The starting design is a 76-residue helical minibinder modeled against an endonuclease III domain-containing protein from Lacticaseibacillus.

Target sequence: METITIDELYQTLYKNLGPRHWWPARSTEELICGMILVQNTNYKNVFKSLANLDAATNFGIDALLNLPEAKLQELIMPSGFYKNKSRYLRVVLTEYRNHYHQLAALDTASLRARLRSLPGVGNETADVLLLYVFMRPAFVADSYTRRLFRLIRKQDANYEQLQRAIVPAMHQRIQEAQEFHALLDDYGKLGSDVLDLGNRYRLDV

Starting design: MIRSLLEEMAEYVAEADSLDVALLDYYGRQAAYVFGRGDPEQRELAREVEEFIASGGSPEARERLLRALARLLRRL

The two are predicted to dock like this:
Amino acid sequence: METITIDELYQTLYKNLGPRHWWPARSTEELICGMILVQNTNYKNVFKSLANLDAATNFGIDALLNLPEAKLQELIMPSGFYKNKSRYLRVVLTEYRNHYHQLAALDTASLRARLRSLPGVGNETADVLLLYVFMRPAFVADSYTRRLFRLIRKQDANYEQLQRAIVPAMHQRIQEAQEFHALLDDYGKLGSDVLDLGNRYRLDV
Amino acid sequence: MIRSLLEEMAEYVAEADSLDVALLDYYGRQAAYVFGRGDPEQRELAREVEEFIASGGSPEARERLLRALARLLRRL
């Protein structure tokens, strides 16, 4: 069993999976919609809702926010929980439209706290927004990532504990932070530890 | 995410009774965004999506579209 650093884990994933692009949101508006709509549902339903929104609005921020509430709910109905999700979408998209520059001027901790205060924005959504909307290095400790890191670190950690351990040791360049997230996301979607990282390595963090 | 998107697209194409053109167009645009317009296998996918829609989901167009999706999935 070999001890590795975060950079060595990154390079191992990069070498074996190849470069990954962040997920396929063509705009910030689409990303925000996707992150809200995916809550408590499956990707099949989210893609249907996003296709409906795309056809109706081309993900234009004003077109999205000018939709009548009943129409917005109809378009996102495939994702379920559409009354709550329509409210979340309106709040988060309005915050983005009206306050992006004010938000972008905050330090990262203050920004994250502000994002977390918005209805519909939990830990994962906040860290994705930091990473892809505000270009702040962040670590998304989703369930697949936590399971992998438990195997490699040889210890349990919840979301905040893992994030505190990893963020200081990870690359602070935004492109590499985004790539690390994309590699971990794609690795988790393989359904198993196909590279046997948990048995081969110990992460020194 | 792109793997999940292509897998859901393939499932939809394999089982669709009636065409959801907005959904097919959305899937096509996402693939073009990720792989790039110049990628030969992405361009093949784009052509096969258009032909699947134009044929009203004919069995031959369905089969070609599924093969194009499989080629892209193998790269992931």

The binder sits on its first two helices. Its Leu5, Glu8, Tyr26 and Tyr27 gather around target Phe47, while its Met1, Gln30, Tyr33 and Val34 meet the target loop spanning Trp23 to Arg26. Binder Asp20 and Arg29 form salt bridges with target Lys48 and Asp54, respectively. All structures are computed, and each outcome is a prediction from the modeled interface, not a measurement.

## Trial 1: Leu23Phe, Tyr27His

Incorporating Leu23Phe and Tyr27His is predicted to reduce affinity sharply relative to the parent sequence, the best design so far. In the parent, binder Leu23 rests on target Ala51 and binder Tyr27 on target Phe47. The variant has no reliable placement, so crowding by phenylalanine and poorer packing by histidine are only possibilities.

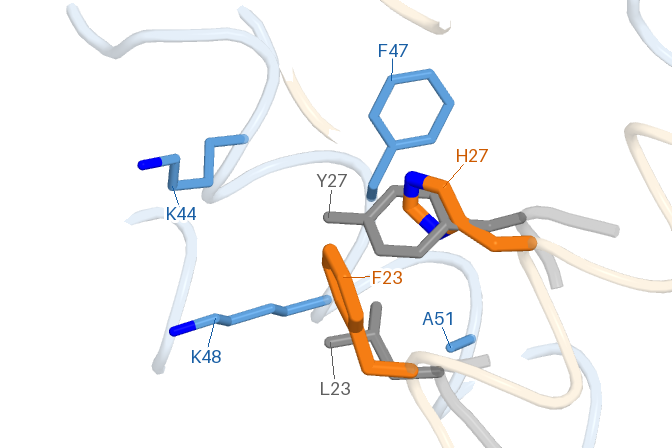
Leu23Phe and Tyr27His, with old side chains in gray, new ones in orange, and target Lys44, Phe47, Lys48 and Ala51 in blue. The close-ups each come from a single predicted structure, whose polar contacts are dashed; the description keeps to bonds found in a majority of the models.

## Trial 2: Tyr27Asp, Leu76Ala

Computed against the parent sequence, Tyr27Asp with Leu76Ala is strongly negative for binding. Binder Leu76 only grazes target Arg20, whereas binder Tyr27 lies against target Phe47. Putting a carboxylate beside that ring seems the likelier cost, though the model cannot place the variant with confidence.

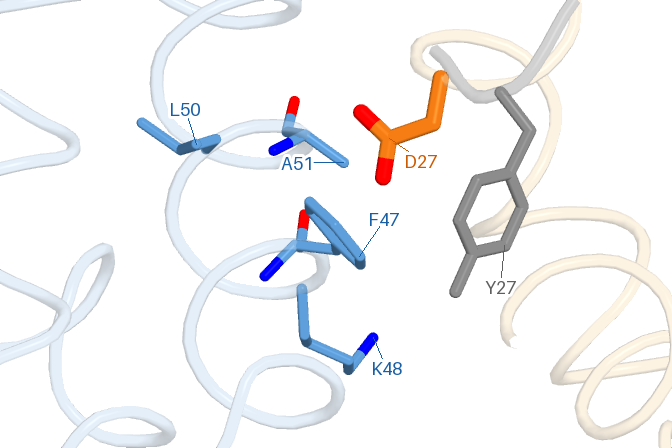
Tyr27Asp, overlaid on the parent's pose, with target Phe47, Lys48, Leu50 and Ala51.

## Trial 3: Tyr26Val, Arg29Asp

The Tyr26Val, Arg29Asp variant is expected to lose much of its affinity. Binder Tyr26 hydrogen-bonds to target Glu30 and spreads across target Phe47, Leu50, Ala51 and Asp54, probably beyond a valine's reach. Arg29Asp turns the partner of target Asp54 into a like charge. No dependable pose emerges to test either explanation.

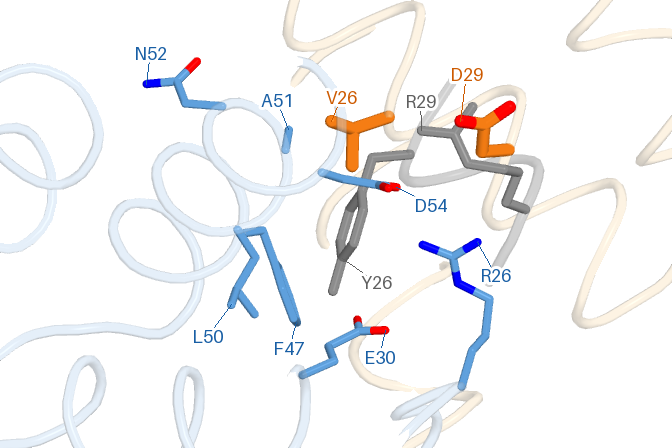
Tyr26Val and Arg29Asp, overlaid on the parent's pose, with target residues including Arg26, Glu30, Phe47 and Asp54.

## Trial 4: Leu5Met, Leu19Phe, Ala22Val, Gln30Leu

For Leu5Met, Leu19Phe, Ala22Val and Gln30Leu together, the predicted verdict is a severely impaired binder. Binder Met5 stays on target Phe47, binder Val22 settles onto target Ala51, and position 19 remains off the interface. Gln30Leu exchanges hydrogen bonds to target Arg26, Glu30 and the Pro24 backbone for nonpolar contact. Packing also lapses between binder Glu8 and target Phe47, and between binder Arg29 and target Arg26. Any of these losses may contribute.

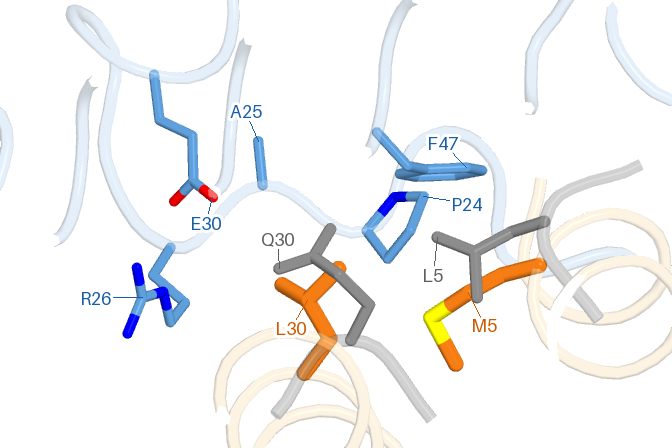
Gln30Leu and Leu5Met with target Pro24, Ala25, Arg26, Glu30 and Phe47.

## Trial 5: Met1Val, Ile2Tyr, Leu5Val, Gln30Tyr

Introducing Met1Val, Ile2Tyr, Leu5Val and Gln30Tyr lowers predicted affinity. Binder Val1 gives up target Trp23 and Tyr43 while picking up Trp22. The binder's Tyr2 only brushes the target, its Val5 keeps target Phe47, and its Tyr30 leans on target Arg26 without glutamine's hydrogen bonds. Binder Asp20 also loses its salt bridge, and a new one from binder Glu11 to target Lys44 apparently cannot compensate.

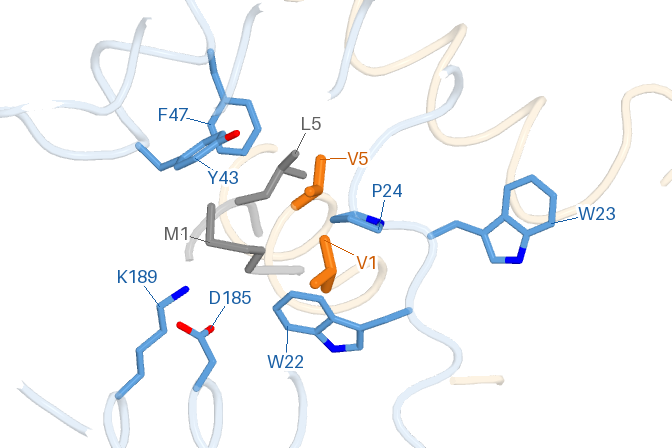
Met1Val and Leu5Val with target residues including Trp22, Trp23, Pro24, Tyr43 and Phe47.

## Trial 6: Asp20Glu, Tyr27Trp

Incorporating Asp20Glu and Tyr27Trp is predicted to reduce affinity greatly. Binder Glu20 keeps the charge but loses the bridge to target Lys48, and the bulkier binder Trp27 hardly meets target Phe47. Both swaps preserve chemical class, which suggests that side-chain shape matters at one or both sites.

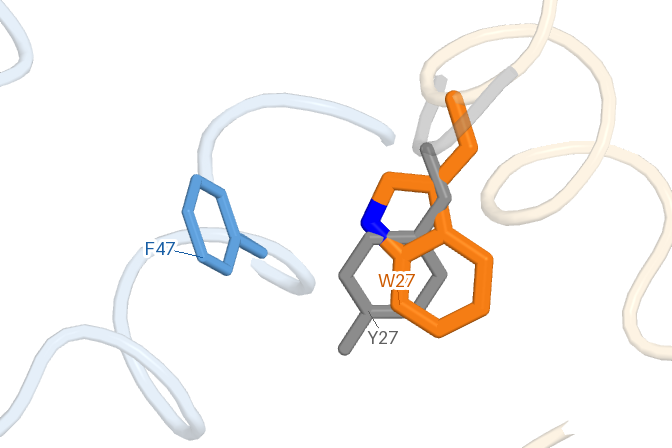
Tyr27Trp with target Phe47.

## Trial 7: Leu5Asp, Glu8Gln, Arg29Leu, Tyr33Phe

The computed outcome of Leu5Asp, Glu8Gln, Arg29Leu and Tyr33Phe is strongly negative for binding. In the parent sequence, binder Leu5 and Glu8 touch target Phe47, and binder Tyr33 covers the target loop. A charge beside Phe47 and removal of the cation facing target Asp54 are plausible costs, but the variant's placement is too uncertain to tell.

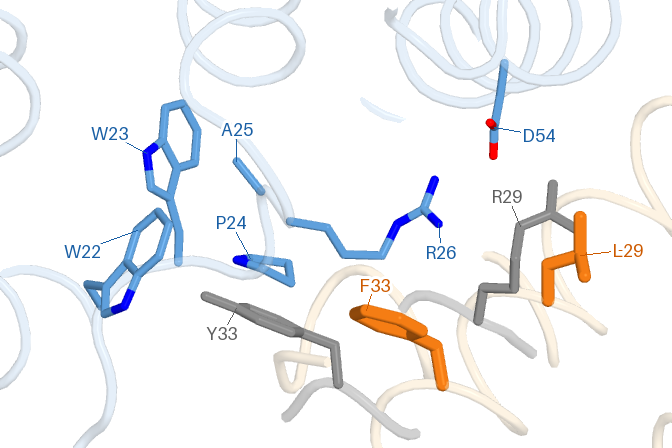
Tyr33Phe and Arg29Leu, overlaid on the parent's pose, with target residues including Pro24, Arg26 and Asp54.

## Trial 8: Glu8Asp, Asp20Glu

The Glu8Asp, Asp20Glu variant is expected to lose a great deal of affinity. Binder Asp8 retains contact with target Lys44 and Phe47, while binder Glu20 again misses target Lys48. That missing bridge is the leading suspect, even though binder Glu11 pairs with target Lys44.

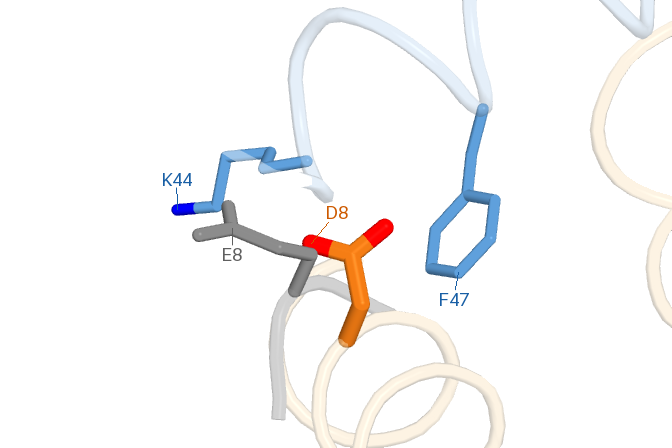
Glu8Asp with target Lys44 and Phe47.

## Trial 9: Leu23Val, Tyr27Phe

For Leu23Val with Tyr27Phe, the modeled verdict is a badly impaired binder. The shorter binder Val23 scarcely reaches target Ala51, while binder Phe27 still lies on target Phe47. Binder Gln30 also drops its hydrogen bond to target Glu30. These modest changes do not fully explain so large a loss.

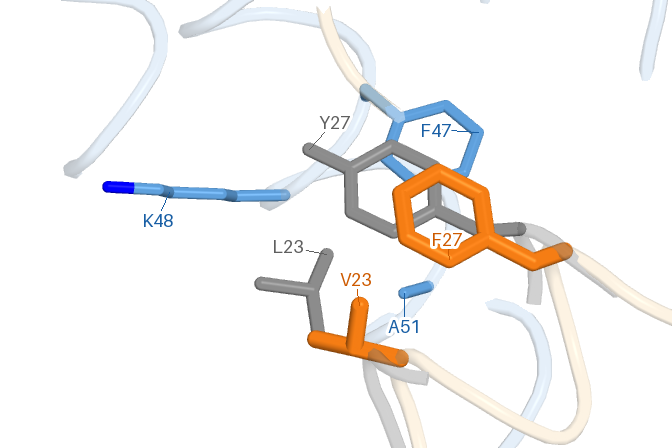
Leu23Val and Tyr27Phe with target Phe47, Lys48 and Ala51.

## Trial 10: Met1Phe, Tyr27Phe

Introducing Met1Phe and Tyr27Phe lowers computed affinity. Binder Phe1 keeps target Pro24 and Tyr43, trades Trp23 for Trp22 and Phe47, and adds a backbone hydrogen bond to target Asp186. Binder Phe27 stays against target Phe47. The contacts offer no clear reason for the decline.

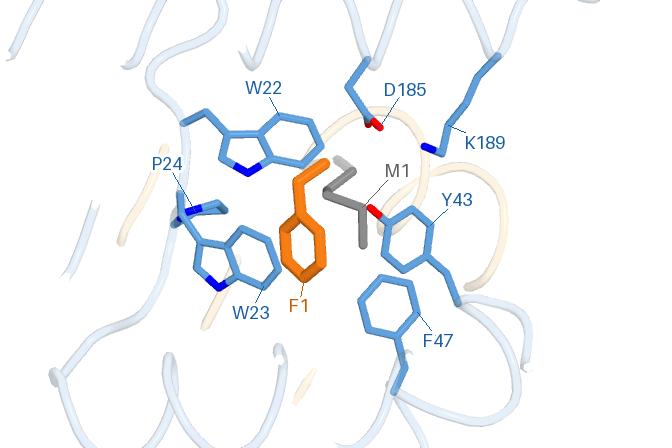
Met1Phe with target residues including Trp22, Trp23, Pro24, Tyr43 and Phe47.

## Trial 11: Leu5Val, Val34Tyr

Incorporating Leu5Val and Val34Tyr is predicted to leave affinity about the same. Binder Val5 still reaches target Phe47, while binder Tyr34 leaves target Pro24 and only skims His21. Both sites seem to allow some change in size, unless the effects cancel. Neither mutation is kept.

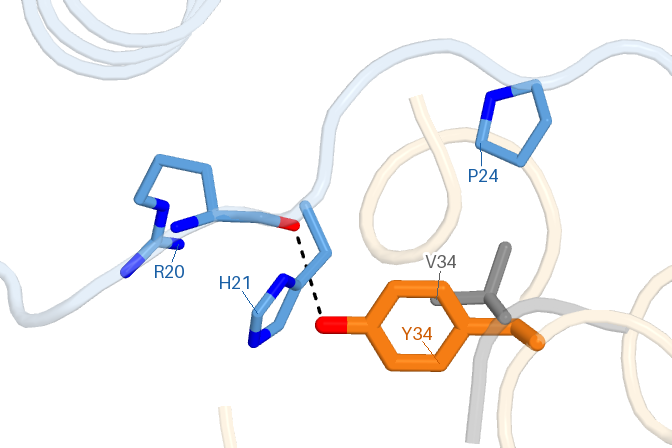
Val34Tyr with target Arg20, His21 and Pro24.

## Trial 12: Glu8Ile, Gln30Trp

Computed against the parent sequence, Glu8Ile with Gln30Trp is roughly flat for binding. Binder Ile8 adds target Tyr43 to its contacts with Lys44 and Phe47, and binder Glu11 bridges to target Lys44. Binder Trp30 rests on target Pro24, which binder Val34 no longer reaches. The hydrogen bonds of Gln30 disappear, so the new contacts may be making up for them. The starting design remains the parent.

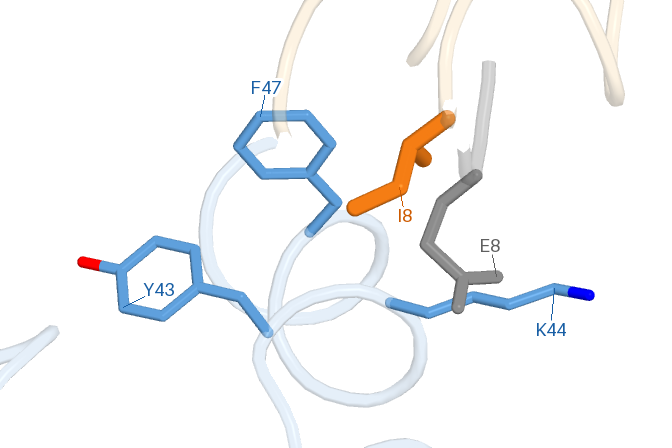
Glu8Ile with target Tyr43, Lys44 and Phe47.

## Trial 13: Met1Tyr, Tyr26Phe

The Met1Tyr, Tyr26Phe variant is expected to suffer a large loss of affinity. Binder Tyr1 packs much as Phe1 does in trial 10. Binder Phe26 preserves most of tyrosine's packing but cannot hydrogen-bond to target Glu30. This points to the hydroxyl, although Met1Tyr may share the cost.

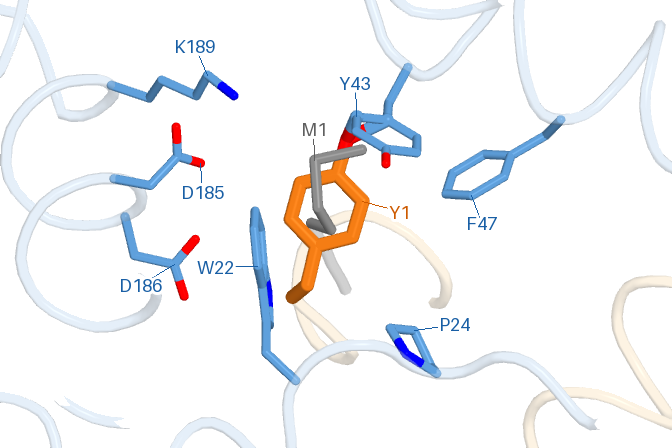
Met1Tyr with target residues including Trp22, Pro24, Tyr43 and Phe47.

## Trial 14: Ala22Val, Tyr33Phe

For Ala22Val with Tyr33Phe, the predicted verdict is an improved binder. Binder Ala22 only grazes target Ala51 and Ala55, whereas valine sits against Ala51, plausibly filling a small nonpolar gap. Binder Phe33 covers target Pro24, Ala25 and Arg26 as tyrosine does, so the ring appears sufficient. Both mutations also occur in losing combinations (trials 4 and 7), where their companions probably mask any benefit. This variant becomes the parent sequence.

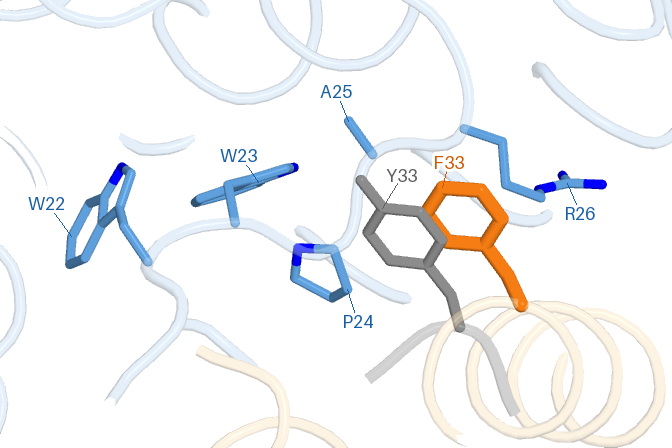
Tyr33Phe with target Trp22, Trp23, Pro24, Ala25 and Arg26.

## Trial 15: Ser4Arg, Leu5Met, Val34Ile, Arg75Gln

Introducing Ser4Arg, Leu5Met, Val34Ile and Arg75Gln into the new parent raises predicted affinity. Binder Arg4, Met5 and Ile34 keep their predecessors' target partners, Tyr43, Phe47 and Pro24 respectively, and position 75 stays off the interface. Binder Ile2 gains contact with target His21, while binder Met1 loses backbone hydrogen bonds to target His21 and Trp22, and binder Tyr26 loses packing against target Glu30. Longer side chains may fit the same partners more snugly, but no single mutation can take the credit. All four are carried forward.

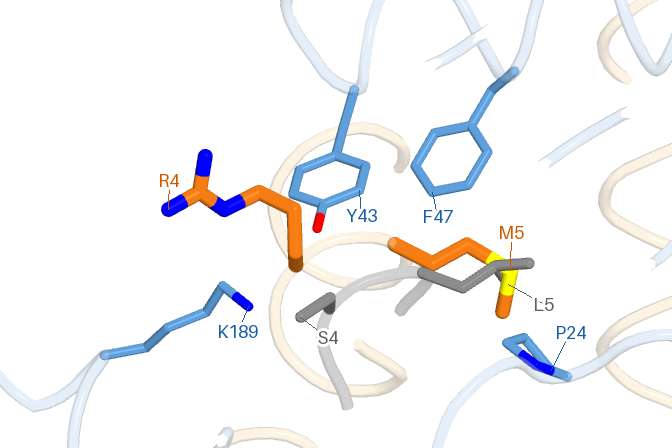
Ser4Arg and Leu5Met with target Pro24, Tyr43, Phe47 and Lys189.

## What the predictions favor

The trial 15 design is the best overall, with a confidently modeled interface and far better predicted binding than the start. It carries Ser4Arg, Leu5Met, Ala22Val, Tyr33Phe, Val34Ile and Arg75Gln.

Final sequence: MIRRMLEEMAEYVAEADSLDVVLLDYYGRQAAFIFGRGDPEQRELAREVEEFIASGGSPEARERLLRALARLLRQL

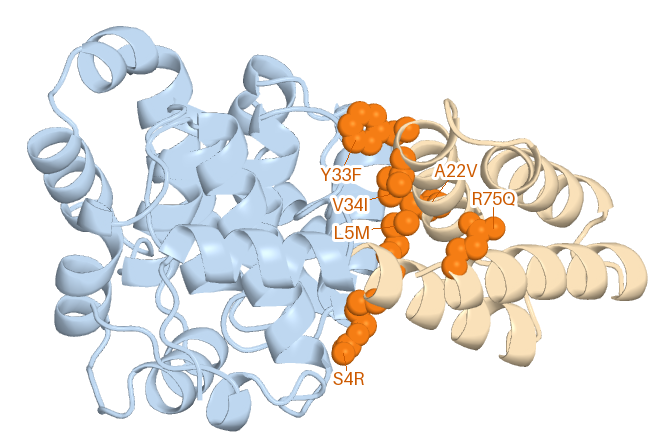
The whole final complex, with the target in pale blue, the binder in pale orange, and side chains that differ from the start as orange spheres.

The predictions favor a binder that surrounds target Phe47 and covers the target's Pro24 loop, with well-placed polar partners alongside. That means keeping binder Tyr26 for target Glu30, binder Tyr27 for target Phe47, and binder Asp20 and Arg29 for target Lys48 and Asp54, along with binder Met1 and Leu23. Every variant that changes one of these fares worse, though always in company with other mutations.

Around that core, the favored binder has valine at 22, phenylalanine at 33, isoleucine at 34, methionine at 5 and a long arginine at 4, all supported as combinations. Glutamine at 30 supplies hydrogen bonds, although tryptophan is tolerated alongside isoleucine at 8. The predictions argue against aspartate at binder positions 5 or 27, lengthening Asp20, and removing the hydroxyl from Tyr26 or Tyr27.